# A minibinder against nitrogen regulation protein NR(I)

The target is nitrogen regulation protein NR(I) from *Symmachiella dynata*; the sequence shown may be one domain of it.

Target sequence: MSMKPFCDRADTLIANYNTQHTVLIIDDDPDITLCLEMVLANYDVNVIRDYGGHFGAWDAAQNTPDVIITDIAMPNGDGQLVLQSVKSEQQTADIPVLVLTGQRDESLASQLRQLGAACILYKPVHYQSLLNEILKHVPLRKLHGAMANSNRT

Starting binder, the first template: SEEQKEIVREIIRNLRRSIYHLARFGKRENKEKGLSEEEYEIIKDTLDALSEAKFNFQELLAAL

Computed backbone of the complex, before any changes:
Amino acid sequence: MSMKPFCDRADTLIANYNTQHTVLIIDDDPDITLCLEMVLANYDVNVIRDYGGHFGAWDAAQNTPDVIITDIAMPNGDGQLVLQSVKSEQQTADIPVLVLTGQRDESLASQLRQLGAACILYKPVHYQSLLNEILKHVPLRKLHGAMANSNRT
Amino acid sequence: SEEQKEIVREIIRNLRRSIYHLARFGKRENKEKGLSEEEYEIIKDTLDALSEAKFNFQELLAAL
Repeated sequence: MSMKPFCDRADTLIANYNTQHTVLIIDDDPDITLCLEMVLANYDVNVIRDYGGHFGAWDAAQNTPDVIITDIAMPNGDGQLVLQSVKSEQQTADIPVLVLTGQRDESLASQLRQLGAACILYKPVHYQSLLNEILKHVPLRKLHGAMANSNRT
Repeated sequence: SEEQKEIVREIIRNLRRSIYHLARFGKRENKEKGLSEEEYEIIKDTLDALSEAKFNFQELLAAL
């Protein structure tokens, strides 16, 4: 399934090989987005940070990130908007969405999986665990020493 | 009491400030010199601890 029309995809794959992978982080808590960005600083990755579901959904459509991390419990009640919006559109439906939640509720977890969540992570966030889950979905290259990408600041 | 809540709010503000400065420090050092594996792990583990503490105090605030 994922290996269909290779001629057109060869040009796309070459372009992706030559560009950084992109991670989109959506959480109304700027500390979470800032901390994950720091944790990812050792990797060759472009990080986009959003603080609400509406902007997050828009950035997902515009940037087609390789993975999306989204909080569900955002103040405007738009926490599921990102998951629903991404999974309803052909261009973004295949992007893995990792969901953060403070509520350990199997009914909620089942609903989020039905909506297409690739993984559900529970707060308080352990950033090594979050990093490990990201790496399962995106093969981020670890950087060595001072040769980190100049765009990582 | 409101007095208790304000004490907890101040603790949360200080944790946010520490998180902000440490994360920005880590990004800056990584850009300028690159972080050693030990430095990266210390910063990452410290950010985890500060973030967990902040979450716990936020829960305390909600319970007061």

Every structure and every outcome described here was computed, from predicted complexes judged at the binding interface, and none was measured.

## 1. R16M

Arg16 sits in the binder's first helix. In the template it lay against the target's Asp31 and formed a salt bridge with it. The swap put methionine there, a flexible side chain with no charge.

Predicted affinity fell, and the starting design stayed as the template. The model gave no reliable placement for the variant, so its contacts cannot be read. The likely reason is the lost positive charge: methionine can still touch Asp31, but it cannot pair with it.

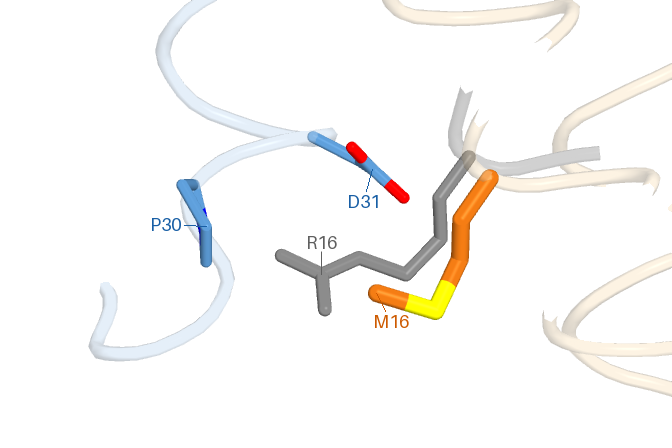
Close-up of R16M, with the old side chain in gray, the new one in orange and target residues Pro30 and Asp31 in blue. Throughout, dashed lines are the polar contacts of just the one model drawn; the text follows the consensus of the predictions, so the two can differ.

## 2. Y20Q

One turn further along the same helix, Tyr20 rested on the target's Leu34. The swap exchanged this aromatic ring for glutamine, which is smaller and polar.

The variant was predicted to be beneficial and became the new template. Gln20 kept its contact with Leu34 and added a hydrogen bond to the target's Asp31. Elsewhere, the binder's Lys44 came to lie against the target's Gln128. A polar side chain probably suits this spot because an acidic residue lies right beside the greasy one.

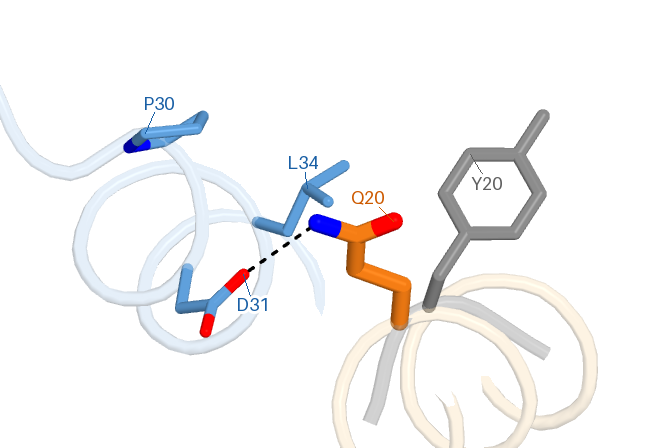
Close-up of Y20Q, with target residues Pro30, Asp31 and Leu34.

## 3. K27Y

Lys27, also in helix 1, touched the target's Glu37 and Met38 and made a salt bridge with Glu37. The swap to tyrosine gave up that charge for an aromatic ring.

Predicted affinity rose, and Tyr27 was carried forward. The ring covered Glu37, Met38 and also Ala41. Nearby, the binder's Ala23 reached the target's Cys35 and its Arg24 reached Leu34, while Asn30 lost its hydrogen bond to the backbone of Ala41. Broader contact with Met38 and Ala41 seems to have been worth more than the salt bridge.

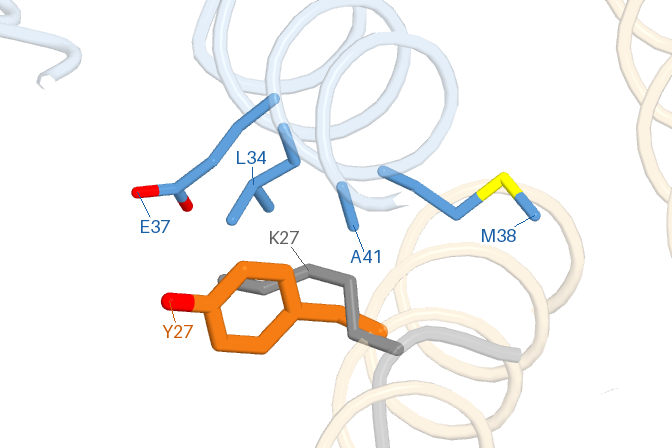
Close-up of K27Y, with target residues Leu34, Glu37, Met38 and Ala41.

## 4. K33D

Lys33 lies near the end of helix 1 and had no steady contact with the target. The swap to aspartate reversed its charge.

The variant was predicted to be strongly deleterious, so the template did not change. Asp33 itself made only marginal contact with the target's Gly145 and Ala146. The visible losses were in helix 2, where Tyr40 came away from the target's Val39 and Asp48 from Tyr127. The contacts do not show how a change at position 33 led to those losses.

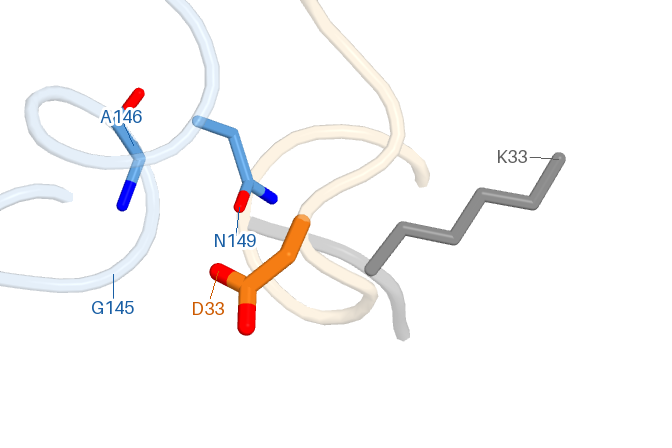
Close-up of K33D, with target residues Gly145, Ala146 and Asn149.

## 5. L47F

Leu47, in the binder's second helix, was buried against the target's Cys35 and Met38. The swap kept the side chain greasy but made it larger, with a flat phenylalanine ring.

Predicted affinity fell sharply, and Leu47 was retained. No trustworthy pose came out for the variant. Since both side chains are hydrophobic, size and shape are the likelier problem: the bulkier ring may not fit where leucine did.

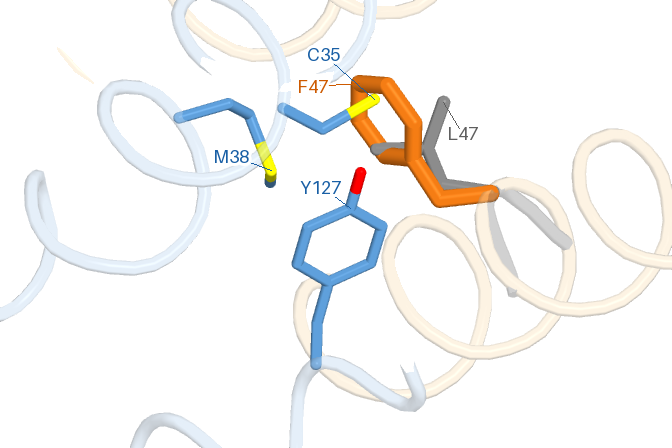
Close-up of L47F, the variant laid onto the earlier design's pose, with target residues Cys35, Met38 and Tyr127.

## 6. K54R

Lys54, in helix 2, formed salt bridges with two target acids, Asp29 and Asp31. The swap to arginine kept the positive charge on a larger, flatter head group.

This was predicted to be beneficial, and Arg54 joined the template. Both salt bridges remained, and the binder's Gln20 gained contact with the target's Pro30. Arginine can spread its interactions over more than one partner, which may suit a pair of neighboring acids better than lysine does.

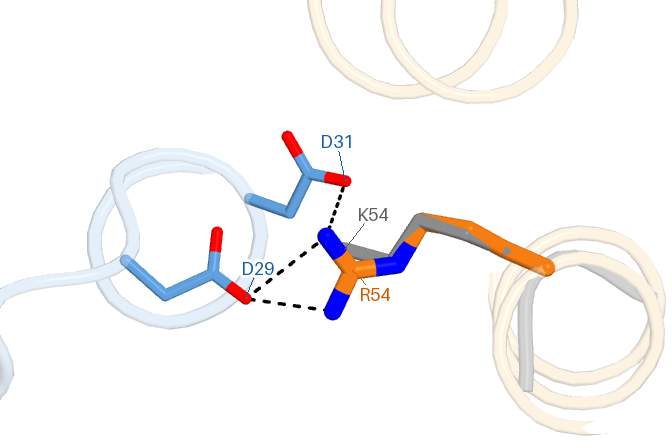
Close-up of K54R, with target residues Asp29 and Asp31.

## 7. Q20Y

Gln20 now touched the target's Pro30, Asp31 and Leu34 and held its hydrogen bond to Asp31. This swap restored the tyrosine of the starting design, but in a template that also carried Tyr27 and Arg54.

Predicted affinity dropped steeply, and Gln20 stayed. Tyr20 kept only the contact with Leu34, although the binder's Arg54 came to rest on Asp31. The result agrees with the earlier Y20Q variant: the ring appears to give up polar contact with Asp31 without enough in return.

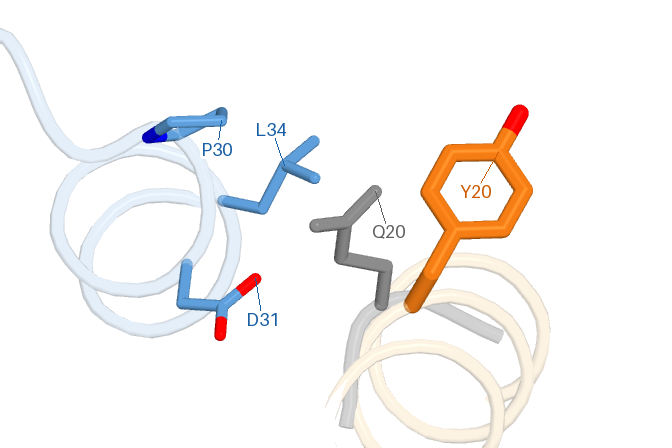
Close-up of Q20Y, with target residues Pro30, Asp31 and Leu34.

## 8. E37D

Glu37, at the beginning of helix 2, made a salt bridge with the target's Lys142. Aspartate carries the same negative charge on a side chain one carbon shorter.

The swap was predicted to be neutral, and the template kept Glu37. Asp37 was left with only a glancing contact to Lys142, probably because of its shorter reach. That the prediction hardly moved suggests this salt bridge contributes little.

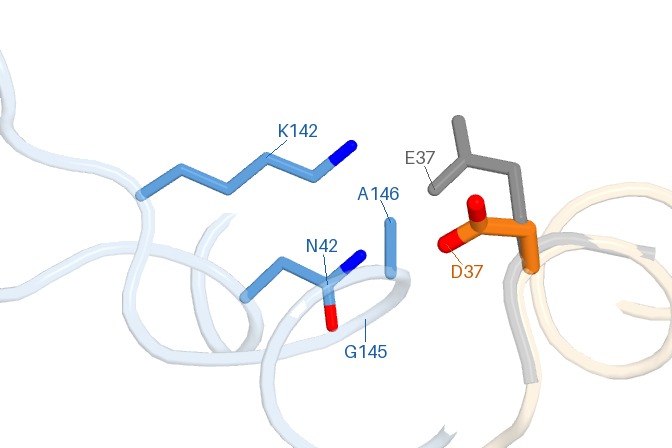
Close-up of E37D, with target residues Asn42, Lys142, Gly145 and Ala146.

## 9. D48K

Asp48, in helix 2, lay against the target's His126 and Tyr127, and its side chain hydrogen-bonded to the backbone of Tyr127. The swap to lysine replaced a short acidic side chain with a long basic one.

The variant was predicted to be highly deleterious, and Asp48 was kept. The prediction did not settle on a dependable pose. Lysine differs from aspartate in both charge and length, so it probably cannot replace that hydrogen bond.

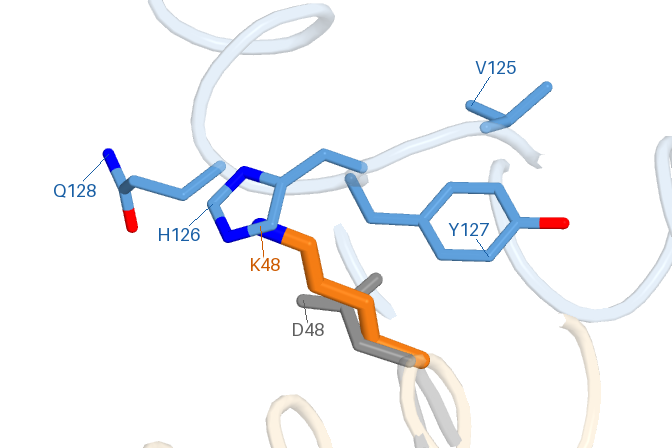
Close-up of D48K, the variant laid onto the earlier design's pose, with target residues Val125, His126, Tyr127 and Gln128.

## 10. F55R

Phe55, further along helix 2, covered the target's Lys123 and Pro124. The swap replaced its neutral aromatic ring with a positively charged arginine.

Predicted affinity collapsed, and the template still carried Phe55. The variant's binding pose was too uncertain to interpret. A likely cause is charge: arginine would sit close to Lys123, which is also positive, and the hydrophobic cover over Pro124 would be lost.

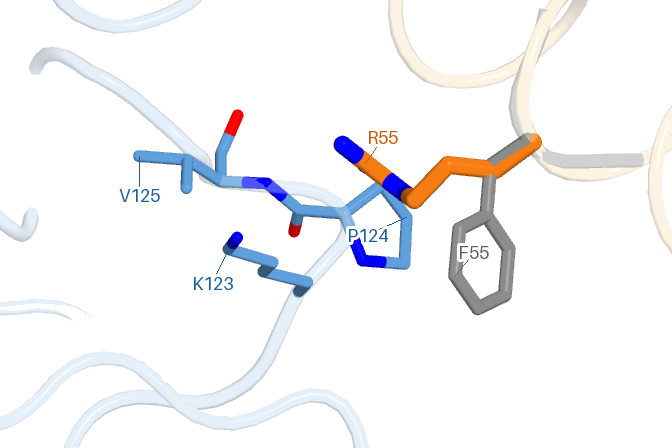
Close-up of F55R, the variant laid onto the earlier design's pose, with target residues Lys123, Pro124 and Val125.

## 11. N30L

Asn30, in helix 1, touched the target's Ala41 and hydrogen-bonded to Asn42. Leucine is similar in size but cannot form hydrogen bonds through its side chain.

The swap was predicted to be severely deleterious, and Asn30 remained. The variant could not be placed on the target with any confidence. The simplest inference is that this position needs a polar side chain to satisfy Asn42.

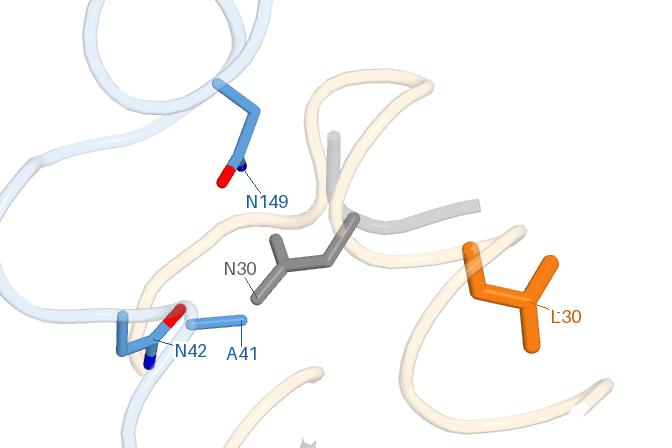
Close-up of N30L, the variant laid onto the earlier design's pose, with target residues Ala41, Asn42 and Asn149.

## 12. Y40L

Tyr40, in helix 2, rested on the target's Val39 and Asn42, and its side chain hydrogen-bonded to the backbone of Val39. The swap to leucine removed both the ring and the hydroxyl.

Predicted affinity fell by a wide margin, so Tyr40 stayed in place. The model no longer offered a reliable interface. Leucine could still cover Val39 but could not make the hydrogen bond, which probably accounts for at least part of the loss.

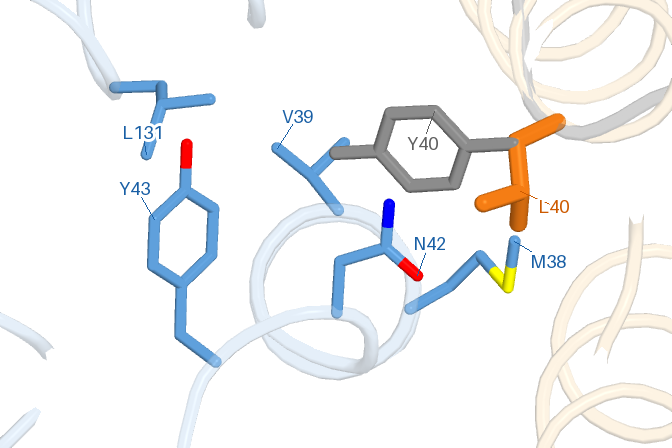
Close-up of Y40L, with target residues Met38, Val39, Asn42, Tyr43 and Leu131.

## 13. Q20R

Gln20 still touched the target's Pro30, Asp31 and Leu34, with a hydrogen bond to Asp31. Here the swap was to arginine, which is longer and positively charged.

The prediction was essentially unchanged, and the template kept Gln20. Arg20 held all three contacts and exchanged the hydrogen bond for a salt bridge with Asp31. Either side chain gives Asp31 a polar partner. The added charge may bring little because the binder's Arg16 and Arg54 are already close by.

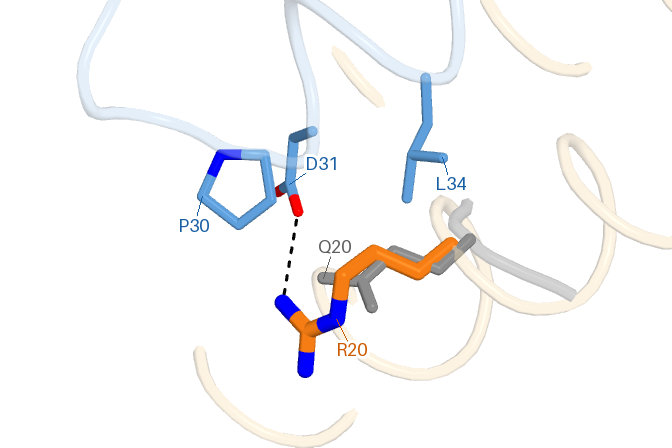
Close-up of Q20R, with target residues Pro30, Asp31 and Leu34.

## 14. K31G

Lys31, in helix 1, had no steady contact with the target. The swap to glycine removed its side chain entirely.

Even so, the variant was predicted to be strongly deleterious, and Lys31 was kept. No firm pose emerged. With no contact to lose, the likelier explanation lies within the binder: glycine is flexible and tends to weaken helices, which could disturb the neighboring contact residues.

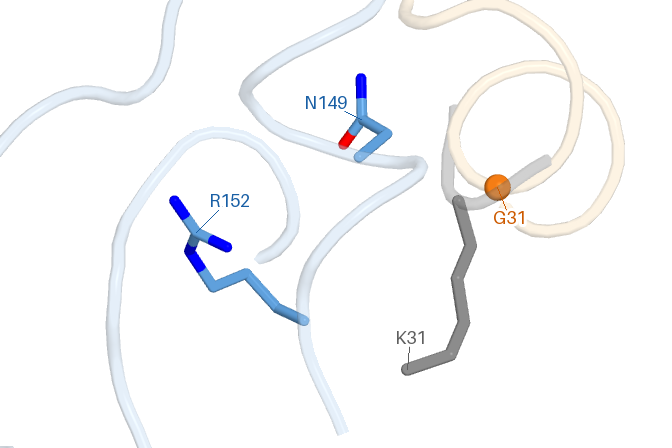
Close-up of K31G, the variant laid onto the earlier design's pose, with target residues Asn149 and Arg152.

## 15. S51T

Ser51, in helix 2, made only slight contact with the target's Cys35, Pro124 and Tyr127. Threonine keeps the hydroxyl and adds a methyl group.

Predicted affinity rose, and Thr51 entered the template. It lay against Tyr127 and hydrogen-bonded to it, while the binder's Arg54 also came to rest on Asp31. The extra methyl group probably fills space beside Tyr127 at no cost in polarity.

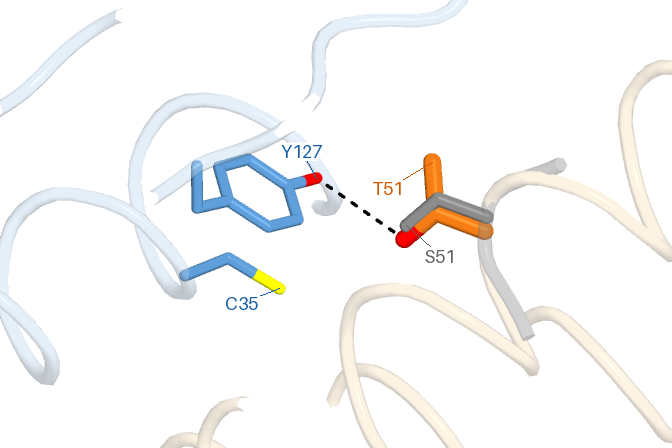
Close-up of S51T, with target residues Cys35 and Tyr127.

## 16. K33D

This swap had been tried before, in a template without Arg54 and Thr51. Lys33 now made faint contact with the target's Ala148, Asn149 and Ser150.

It was again predicted to be deleterious, though less drastically, and Lys33 stayed. Asp33 shifted to slight contact with Gly145 and Ala146. Tyr40 lost its contact and hydrogen bond with Val39 but gained one to Asn42, and Asp48 left Tyr127. Leu47 and Glu52 picked up contacts with Met38 and Pro124. The losses at Tyr40 and Asp48 recurred, yet their link to position 33 remains unexplained.

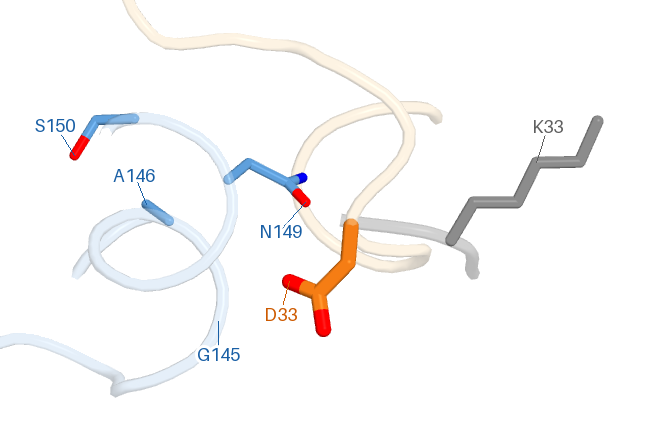
Close-up of K33D, with target residues Gly145, Ala146, Asn149 and Ser150.

## 17. R16H

Arg16 now formed salt bridges with both Asp29 and Asp31 of the target and lay against Asp31. Histidine is shorter and mostly uncharged at neutral pH.

Predicted affinity fell heavily, and the template retained Arg16. The variant had no well-defined pose. As with R16M, the probable cause is the loss of a long, reliably positive side chain facing two acids.

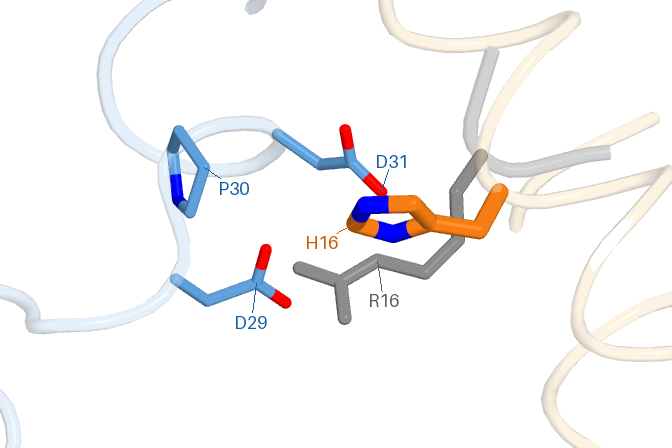
Close-up of R16H, with target residues Asp29, Pro30 and Asp31.

## 18. R54K

Arg54 held salt bridges with Asp29 and Asp31 and rested on Asp31. The swap returned the lysine of the starting design, now alongside Thr51.

It was predicted to be very deleterious, and Arg54 was kept. Lys54 preserved both salt bridges, but contacts around it disappeared: Gln20 with Asp31, Thr51's hydrogen bond with Tyr127, and Phe55 with Lys123. Arginine's larger head group probably helps hold this region together in a way that charge alone does not.

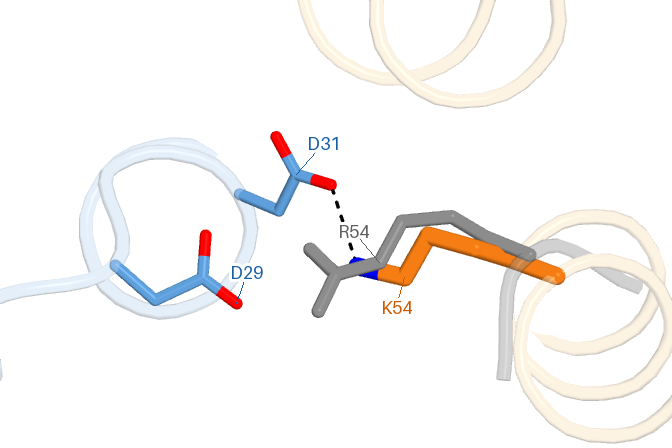
Close-up of R54K, with target residues Asp29 and Asp31.

## The best design

The overall best is the template that carried Y20Q, K27Y, K54R and S51T. It is predicted to bind far better than the starting design.

Best design: SEEQKEIVREIIRNLRRSIQHLARFGYRENKEKGLSEEEYEIIKDTLDALTEARFNFQELLAAL

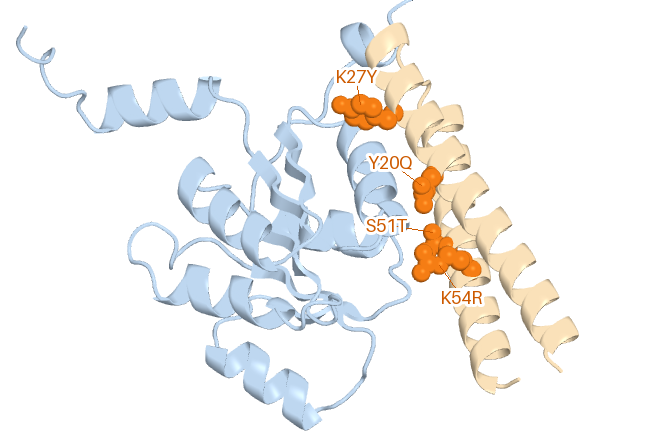
The whole final complex, with the target in pale blue, the binder in pale orange and the side chains that differ from the start as orange spheres.

## What this target wants from a binder

The predictions favor positive charge facing Asp29 and Asp31. Position 16 calls for arginine, since methionine and histidine both did worse, and position 54 prefers arginine to lysine. Between them, position 20 wants a polar side chain that can reach Asp31; glutamine and arginine were equivalent, and tyrosine was poorer.

Along the Met38 to Asn42 stretch, aromatic side chains do well at positions 27 and 40, and tyrosine at 40 also supplies a hydrogen bond. Asparagine suits position 30, where leucine failed. Leucine suits position 47, where phenylalanine was probably too large.

Near Lys123 to Tyr127, the predictions favor phenylalanine at 55, aspartate at 48 and threonine at 51. Positive charge is best avoided at 48 and 55. The acid at position 37 seems to matter less, as shortening it changed little.

Residues with little target contact still deserve care. Glycine at 31 and aspartate at 33 were both predicted to be harmful, the latter in two templates, for reasons the contacts do not settle. Ile19, Ala23, Ile43 and Lys44 also touch the target, but they were never varied, so their importance remains open.